Q: The target is a phosphoribosyltransferase from Clostridia, with this sequence: MFQDRYDAGIRLAEKLQKYKDDSNTIVFAIPRGGVIVADVVCDQLNLPMDIVVTRKIGAPFNEEFAIGAVDSKGGKILNHNAINMIRVNDEYIEKEAKRKAEEARARLKKYRGSDEYGSLSGKKVLLVDDGIATGYTVMAAINFLRELNPIKLILCTPVIAPDTLTEMEKLVDEPVWLISEEPFYAVGQFYKNFSQVSDEEVIRVLNKRKFSRDN

The starting minibinder is: DIWDILYEKIQNEKFREALFEFFSSLSDEELEKALEILKEIAKFADQFSPKKHIVLPVTFYLLTIVKEERKQ

Predicted starting complex, target first:
Amino acid sequence: MFQDRYDAGIRLAEKLQKYKDDSNTIVFAIPRGGVIVADVVCDQLNLPMDIVVTRKIGAPFNEEFAIGAVDSKGGKILNHNAINMIRVNDEYIEKEAKRKAEEARARLKKYRGSDEYGSLSGKKVLLVDDGIATGYTVMAAINFLRELNPIKLILCTPVIAPDTLTEMEKLVDEPVWLISEEPFYAVGQFYKNFSQVSDEEVIRVLNKRKFSRDN
Amino acid sequence: DIWDILYEKIQNEKFREALFEFFSSLSDEELEKALEILKEIAKFADQFSPKKHIVLPVTFYLLTIVKEERKQ
Repeated sequence: MFQDRYDAGIRLAEKLQKYKDDSNTIVFAIPRGGVIVADVVCDQLNLPMDIVVTRKIGAPFNEEFAIGAVDSKGGKILNHNAINMIRVNDEYIEKEAKRKAEEARARLKKYRGSDEYGSLSGKKVLLVDDGIATGYTVMAAINFLRELNPIKLILCTPVIAPDTLTEMEKLVDEPVWLISEEPFYAVGQFYKNFSQVSDEEVIRVLNKRKFSRDN
Repeated sequence: DIWDILYEKIQNEKFREALFEFFSSLSDEELEKALEILKEIAKFADQFSPKKHIVLPVTFYLLTIVKEERKQ
């Protein structure tokens, strides 16, 4: 049981010590909560940080229920099982994916200042999220980062649903986690304090690290 | 675990049909209350386990179909 994202980040960093001070390793965080965990990991391991933004594609009858996710360039991951059972049509998916990709790009510019990325050639990427339930946003982030050609993609999370871990083992070069167990009802069940993270908190972390990284 | 059982059952088309039949027996007031409850629960959907993230939206969808058919 984690006290909060800070505690989870400390413990996660302990499993990532082989990357400490490695000039070819960079951390990518999935906002918003992933940025808090990643900040701790970067402090402990002396690593630079960047972000990747994805947005879930919601069901037509209630957008809170994800049927997939999209990155800022329009690449999408779909839950075909859910789509078939709730009979979501292709026209809705295409229109909503486009809308959510625009949202992802806008958020990326707000947090990062630019939606443009350079090559990750020669880099190892530690992709960090604070907890992984269905994994659609993480899968979208993986696809996005693969297009930047890292030499290794490592998924790093304090907690992950067991079925999702099995799927992630097929998608990344190395998964790293602390907790993956049943019963799994919600990510927040593994945290004593799992409050929402604000845009202002994300921006403060990124500004702090951008200034520190340049120096 | 009840969520494991519901997840397995909801994959079955005959189970979904029986669930639709049950929802079709609800009064208009009961149907609206069920939809309102699911809307409130959905606000926390990003944290839900993979199984809840299938069971709950399929349940919501079936209630929505019942409501749509009553308008015809």

A: Every structure and effect here comes from computational prediction, and none from an experiment.

Q: What does Phe48Ile do, in a loop of the binder?

A: Predicted binding is unchanged, so the starting design remains the current lead. Phe48 rests against the target's Phe65, whereas isoleucine only grazes Ala133, Tyr185 and Ala186. The binder's Gln47 also loses its hydrogen bond to the target's Gly188 backbone, at no evident cost.

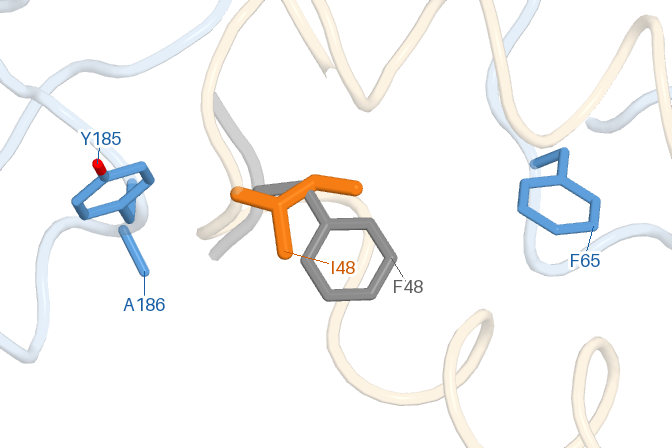
Phe48Ile beside the target's Phe65, Tyr185 and Ala186, with the old side chain gray, the new one orange and target residues blue. Only one of the repeated predictions is pictured each time, with dashes for its possible hydrogen bonds; some don't hold up in repeat predictions, and the text doesn't count them.

Q: What about Leu56Ala, in the binder's fourth helix?

A: The predicted effect is neutral, and the mutation is dropped. Alanine still reaches the target's Phe65, as leucine does, which suggests that a small nonpolar side chain is enough here.

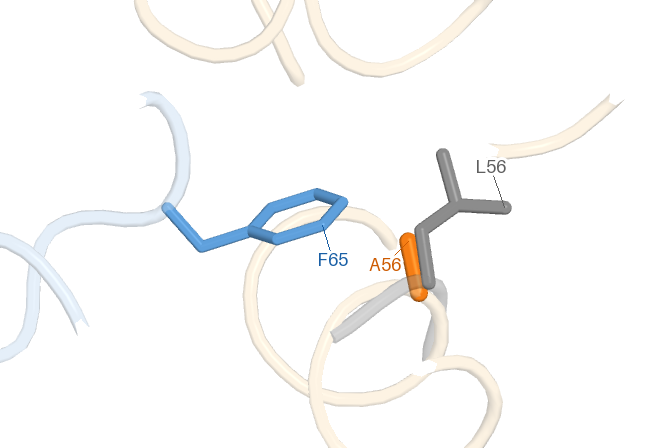
Leu56Ala with the target's Phe65.

Q: And Val58Phe, in the same helix?

A: The modelled interface deteriorates sharply, so valine stays. It sits against the target's Met85 and Ile86, while the phenylalanine variant cannot be placed reliably on the target. The ring may be too bulky for this hydrophobic patch.

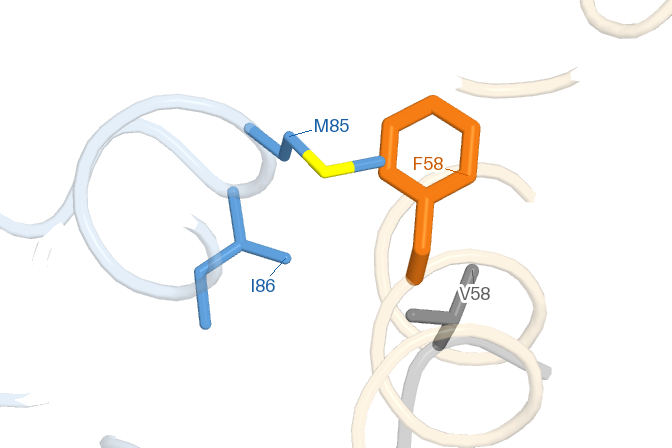
Val58Phe with the target's Met85 and Ile86.

Q: How does His53Asp fare, also in the fourth helix?

A: The predicted effect is strongly negative, and it is rejected. His53 lies against the target's Phe65, Ala66 and Thr134 and hydrogen-bonds to the Ala66 backbone. The aspartate variant has no dependable pose, so the cause is uncertain, but a negative charge may be unwelcome among these residues, close to the target's Glu64.

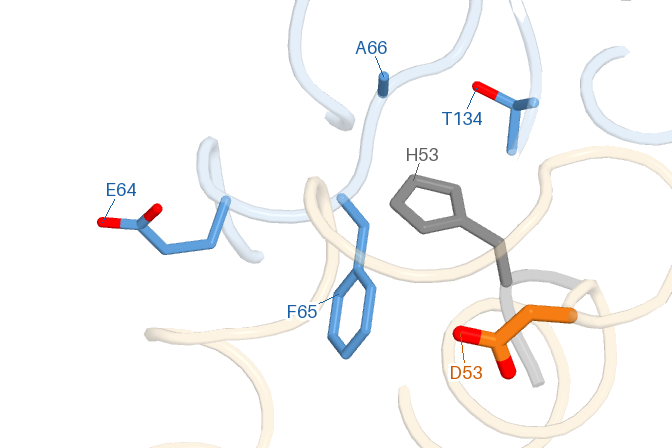
His53Asp, laid onto the earlier design's pose, with the target's Glu64, Phe65, Ala66 and Thr134.

Q: What happens with its neighbour, in Ile54Val?

A: The modelled interface holds steady, and the current lead stands. Isoleucine meets Ala82 in a target helix, while the shorter valine only brushes Asn79, Asn81 and Met85. The Ala82 contact appears dispensable.

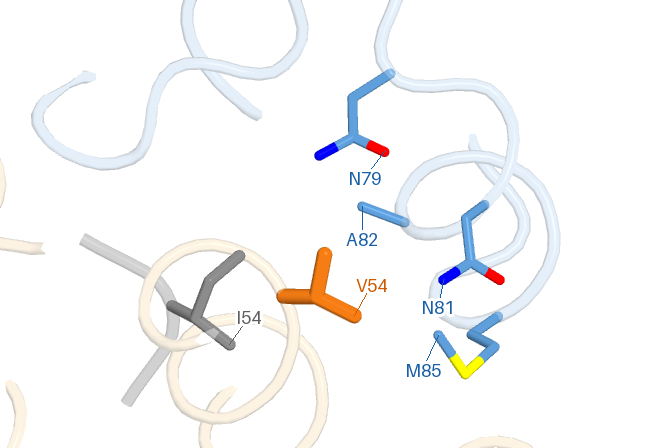
Ile54Val with the target's Asn79, Asn81, Ala82 and Met85.

Q: What does His53Ser do?

A: Predicted binding is improved, and this variant becomes the current lead. Serine gives up histidine's packing and hydrogen bond, keeping just a light touch on the target's Thr134, so contacts alone do not explain the gain. Taken with the aspartate result, it suggests that the site suits a small, uncharged side chain.

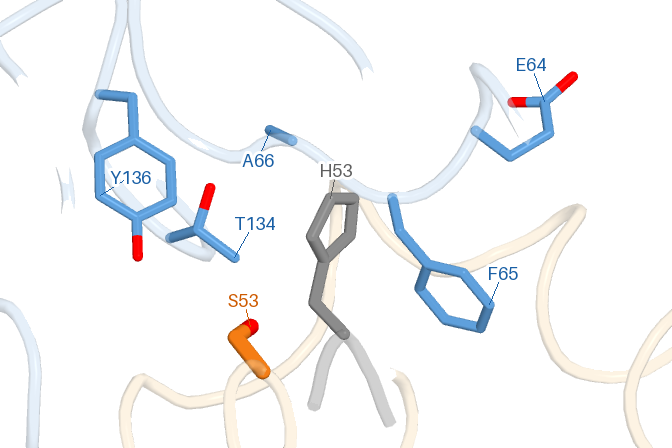
His53Ser with the target's Glu64, Phe65, Ala66, Thr134 and Tyr136.

Q: And Lys52Ile, one residue earlier?

A: The modelled interface improves greatly, making this variant, with both Ser53 and Ile52, the current lead. Lys52 touches the target's Tyr185 in the starting design but has no consistent partner once Ser53 is present. Isoleucine settles against Tyr185, probably because a compact hydrophobic group covers an aromatic ring better than a flexible, charged one.

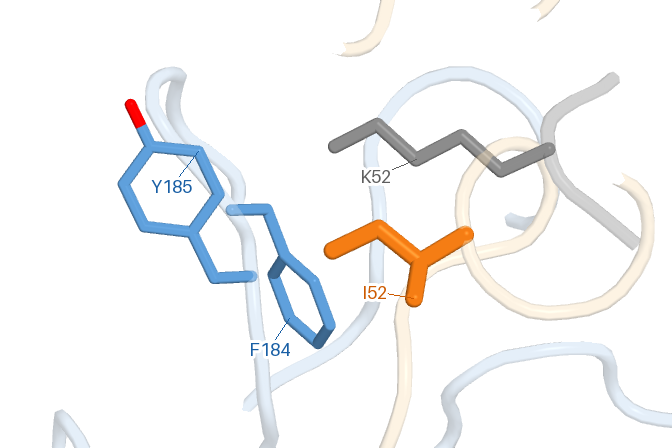
Lys52Ile with the target's Phe184 and Tyr185.

Q: What comes of Leu56Phe?

A: Predicted binding is reduced, so leucine is kept. Both side chains contact the target's Phe65, and the variant even gains a salt bridge from the binder's Glu13 to the target's Arg87. Since alanine is tolerated in the starting design, excess bulk is a plausible cause.

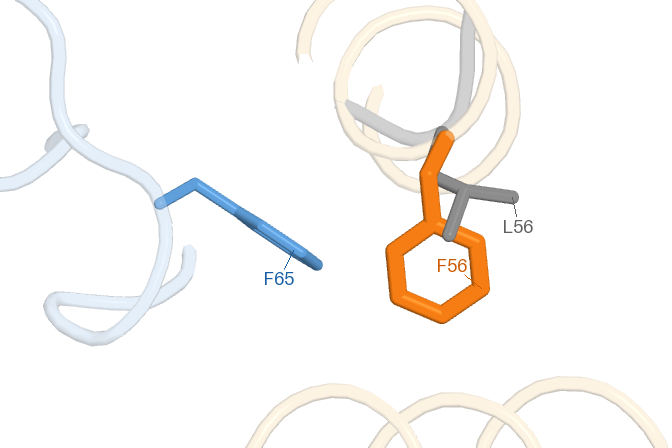
Leu56Phe with the target's Phe65.

Q: How about Ile54Ala?

A: It leaves predicted binding unchanged and is not adopted. The contact with the target's Ala82 disappears with nothing in its place, while elsewhere the binder's Asp1 gains a hydrogen bond to the target's Tyr185. As with valine, shortening position 54 seems to matter little.

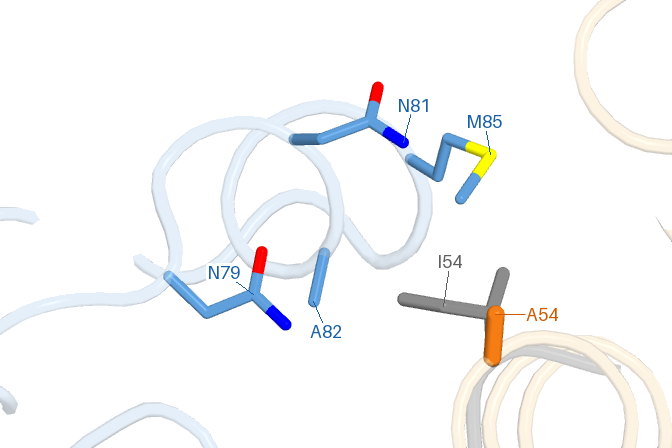
Ile54Ala with the target's Asn79, Asn81, Ala82 and Met85.

Q: Back in the loop, what does Phe48Val do?

A: Its predicted effect is strongly negative, so Phe48 remains. In the current lead, phenylalanine only skims the target's Ala133, Thr134, Tyr185 and Ala186, and valine does likewise. The losses fall on its neighbours: Asp46 leaves the target's Lys56, and Gln47 loses its Ala186 contact and Gly188 hydrogen bond. Valine may be too small to support the loop, though that same bond is lost harmlessly with isoleucine in the starting design.

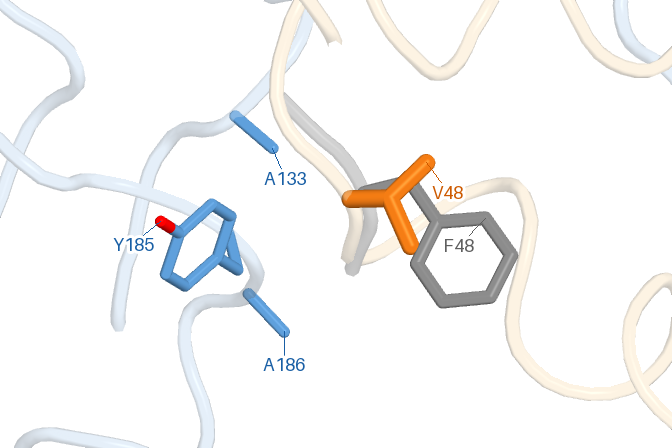
Phe48Val with the target's Ala133, Tyr185 and Ala186.

Q: What about Asp1Pro, at the binder's N-terminus?

A: The predicted effect is neutral, leaving the current lead in place. Aspartate makes only glancing contact with the target's Tyr185, and proline has no lasting partner, so there seems little to lose.

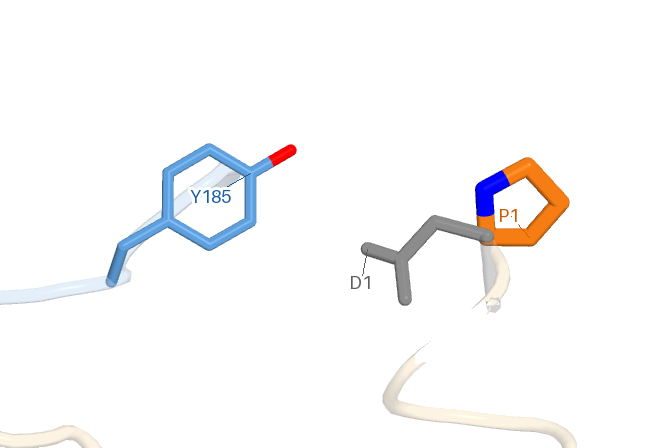
Asp1Pro with the target's Tyr185.

Q: And Pro57Ala, in the fourth helix?

A: The modelled interface deteriorates, and proline is retained. Either residue contacts the target's Phe65, but with alanine the binder's Gln47 loses its hold on Ala186 and Gly188. New contacts elsewhere, including the Glu13 salt bridge to the target's Arg87, do not compensate. Proline may shape the helix so that both target loops are engaged together.

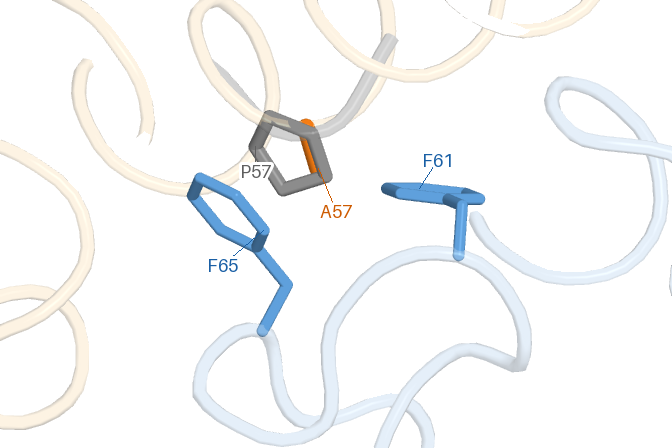
Pro57Ala with the target's Phe61 and Phe65.

Q: What does Asp1Ser do?

A: Predicted binding is unchanged, and Asp1 stays. Like proline, serine gives up the faint contact with the target's Tyr185, again suggesting that the terminus contributes little.

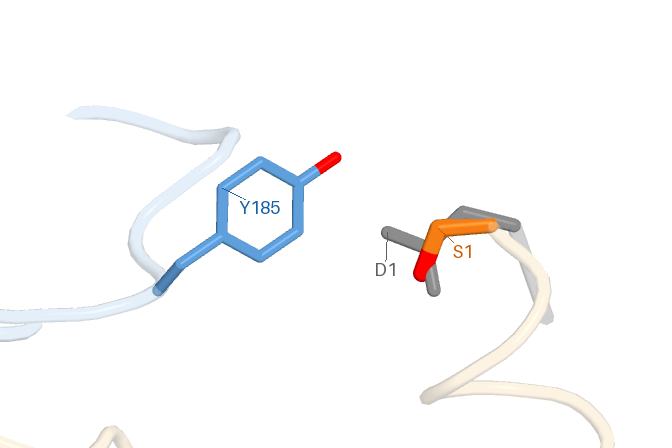
Asp1Ser with the target's Tyr185.

Q: How does Phe60Gly fare, further along the fourth helix?

A: The predicted effect is negative, so it is discarded. The binder's Phe60 nestles against the target's Phe61, Asn62 and Phe65, while glycine hardly reaches Phe61. Despite new contacts elsewhere, removing the ring probably leaves this aromatic patch poorly covered, and glycine may also loosen the helix.

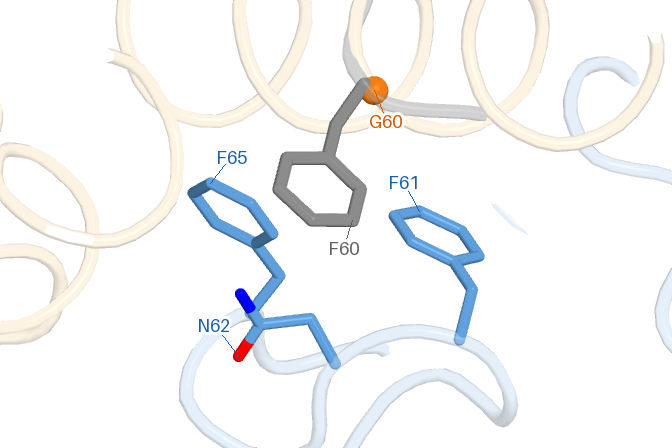
Phe60Gly with the target's Phe61, Asn62 and Phe65.

Q: What about Arg16Met, in the binder's second helix?

A: Predicted binding is greatly reduced, and arginine is kept. Arg16 lies against the target's Met85, but methionine makes no stable contact. The binder's Ile10 and Gln11 meet Met85 instead, and Tyr7 replaces Gln11 as the hydrogen-bond partner of the target's Asn81. Arginine may help hold the first helix in a more favorable position.

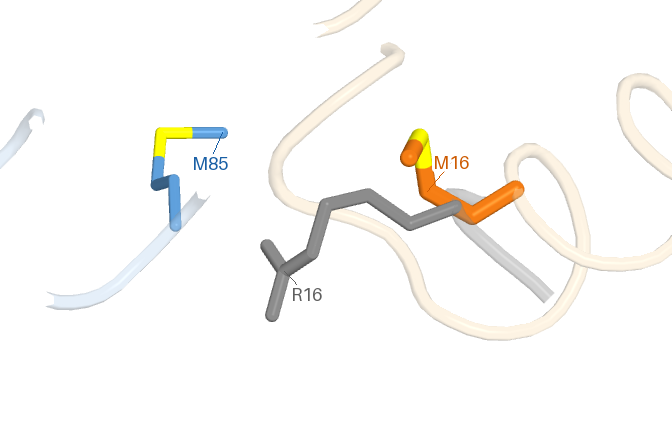
Arg16Met with the target's Met85.

Q: Which design is best overall?

A: The one carrying His53Ser and Lys52Ile, whose modelled interface is confidently placed and greatly improved over the start. Its sequence is: DIWDILYEKIQNEKFREALFEFFSSLSDEELEKALEILKEIAKFADQFSPKISIVLPVTFYLLTIVKEERKQ

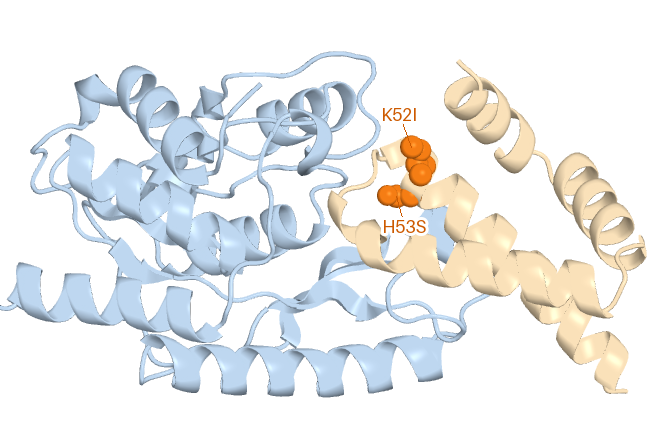
The final complex, with the target pale blue, the binder pale orange and the Lys52Ile and His53Ser side chains as orange spheres.

Q: What does this target want from a binder?

A: The predictions favor nonpolar cover on three target patches. The loop bearing Phe61 and Phe65 takes the binder's aromatic Phe60, Pro57 and a modestly sized residue at 56. Met85 and Ile86 take a compact Val58, with Arg16 alongside Met85. Tyr185 takes a hydrophobic Ile52, next to a small, uncharged Ser53.

The binder's Gln47 and Ser49 add backbone hydrogen bonds to the target's Val187 and Tyr185, and Asp46 forms a salt bridge with its Lys56, though none of these positions is varied directly. Between them, position 48 appears to need something larger than valine. Positions 1 and 54 tolerate the substitutions tried.

The predictions disfavor phenylalanine at 56 or 58, aspartate at 53, valine at 48, alanine at 57, glycine at 60 and methionine at 16.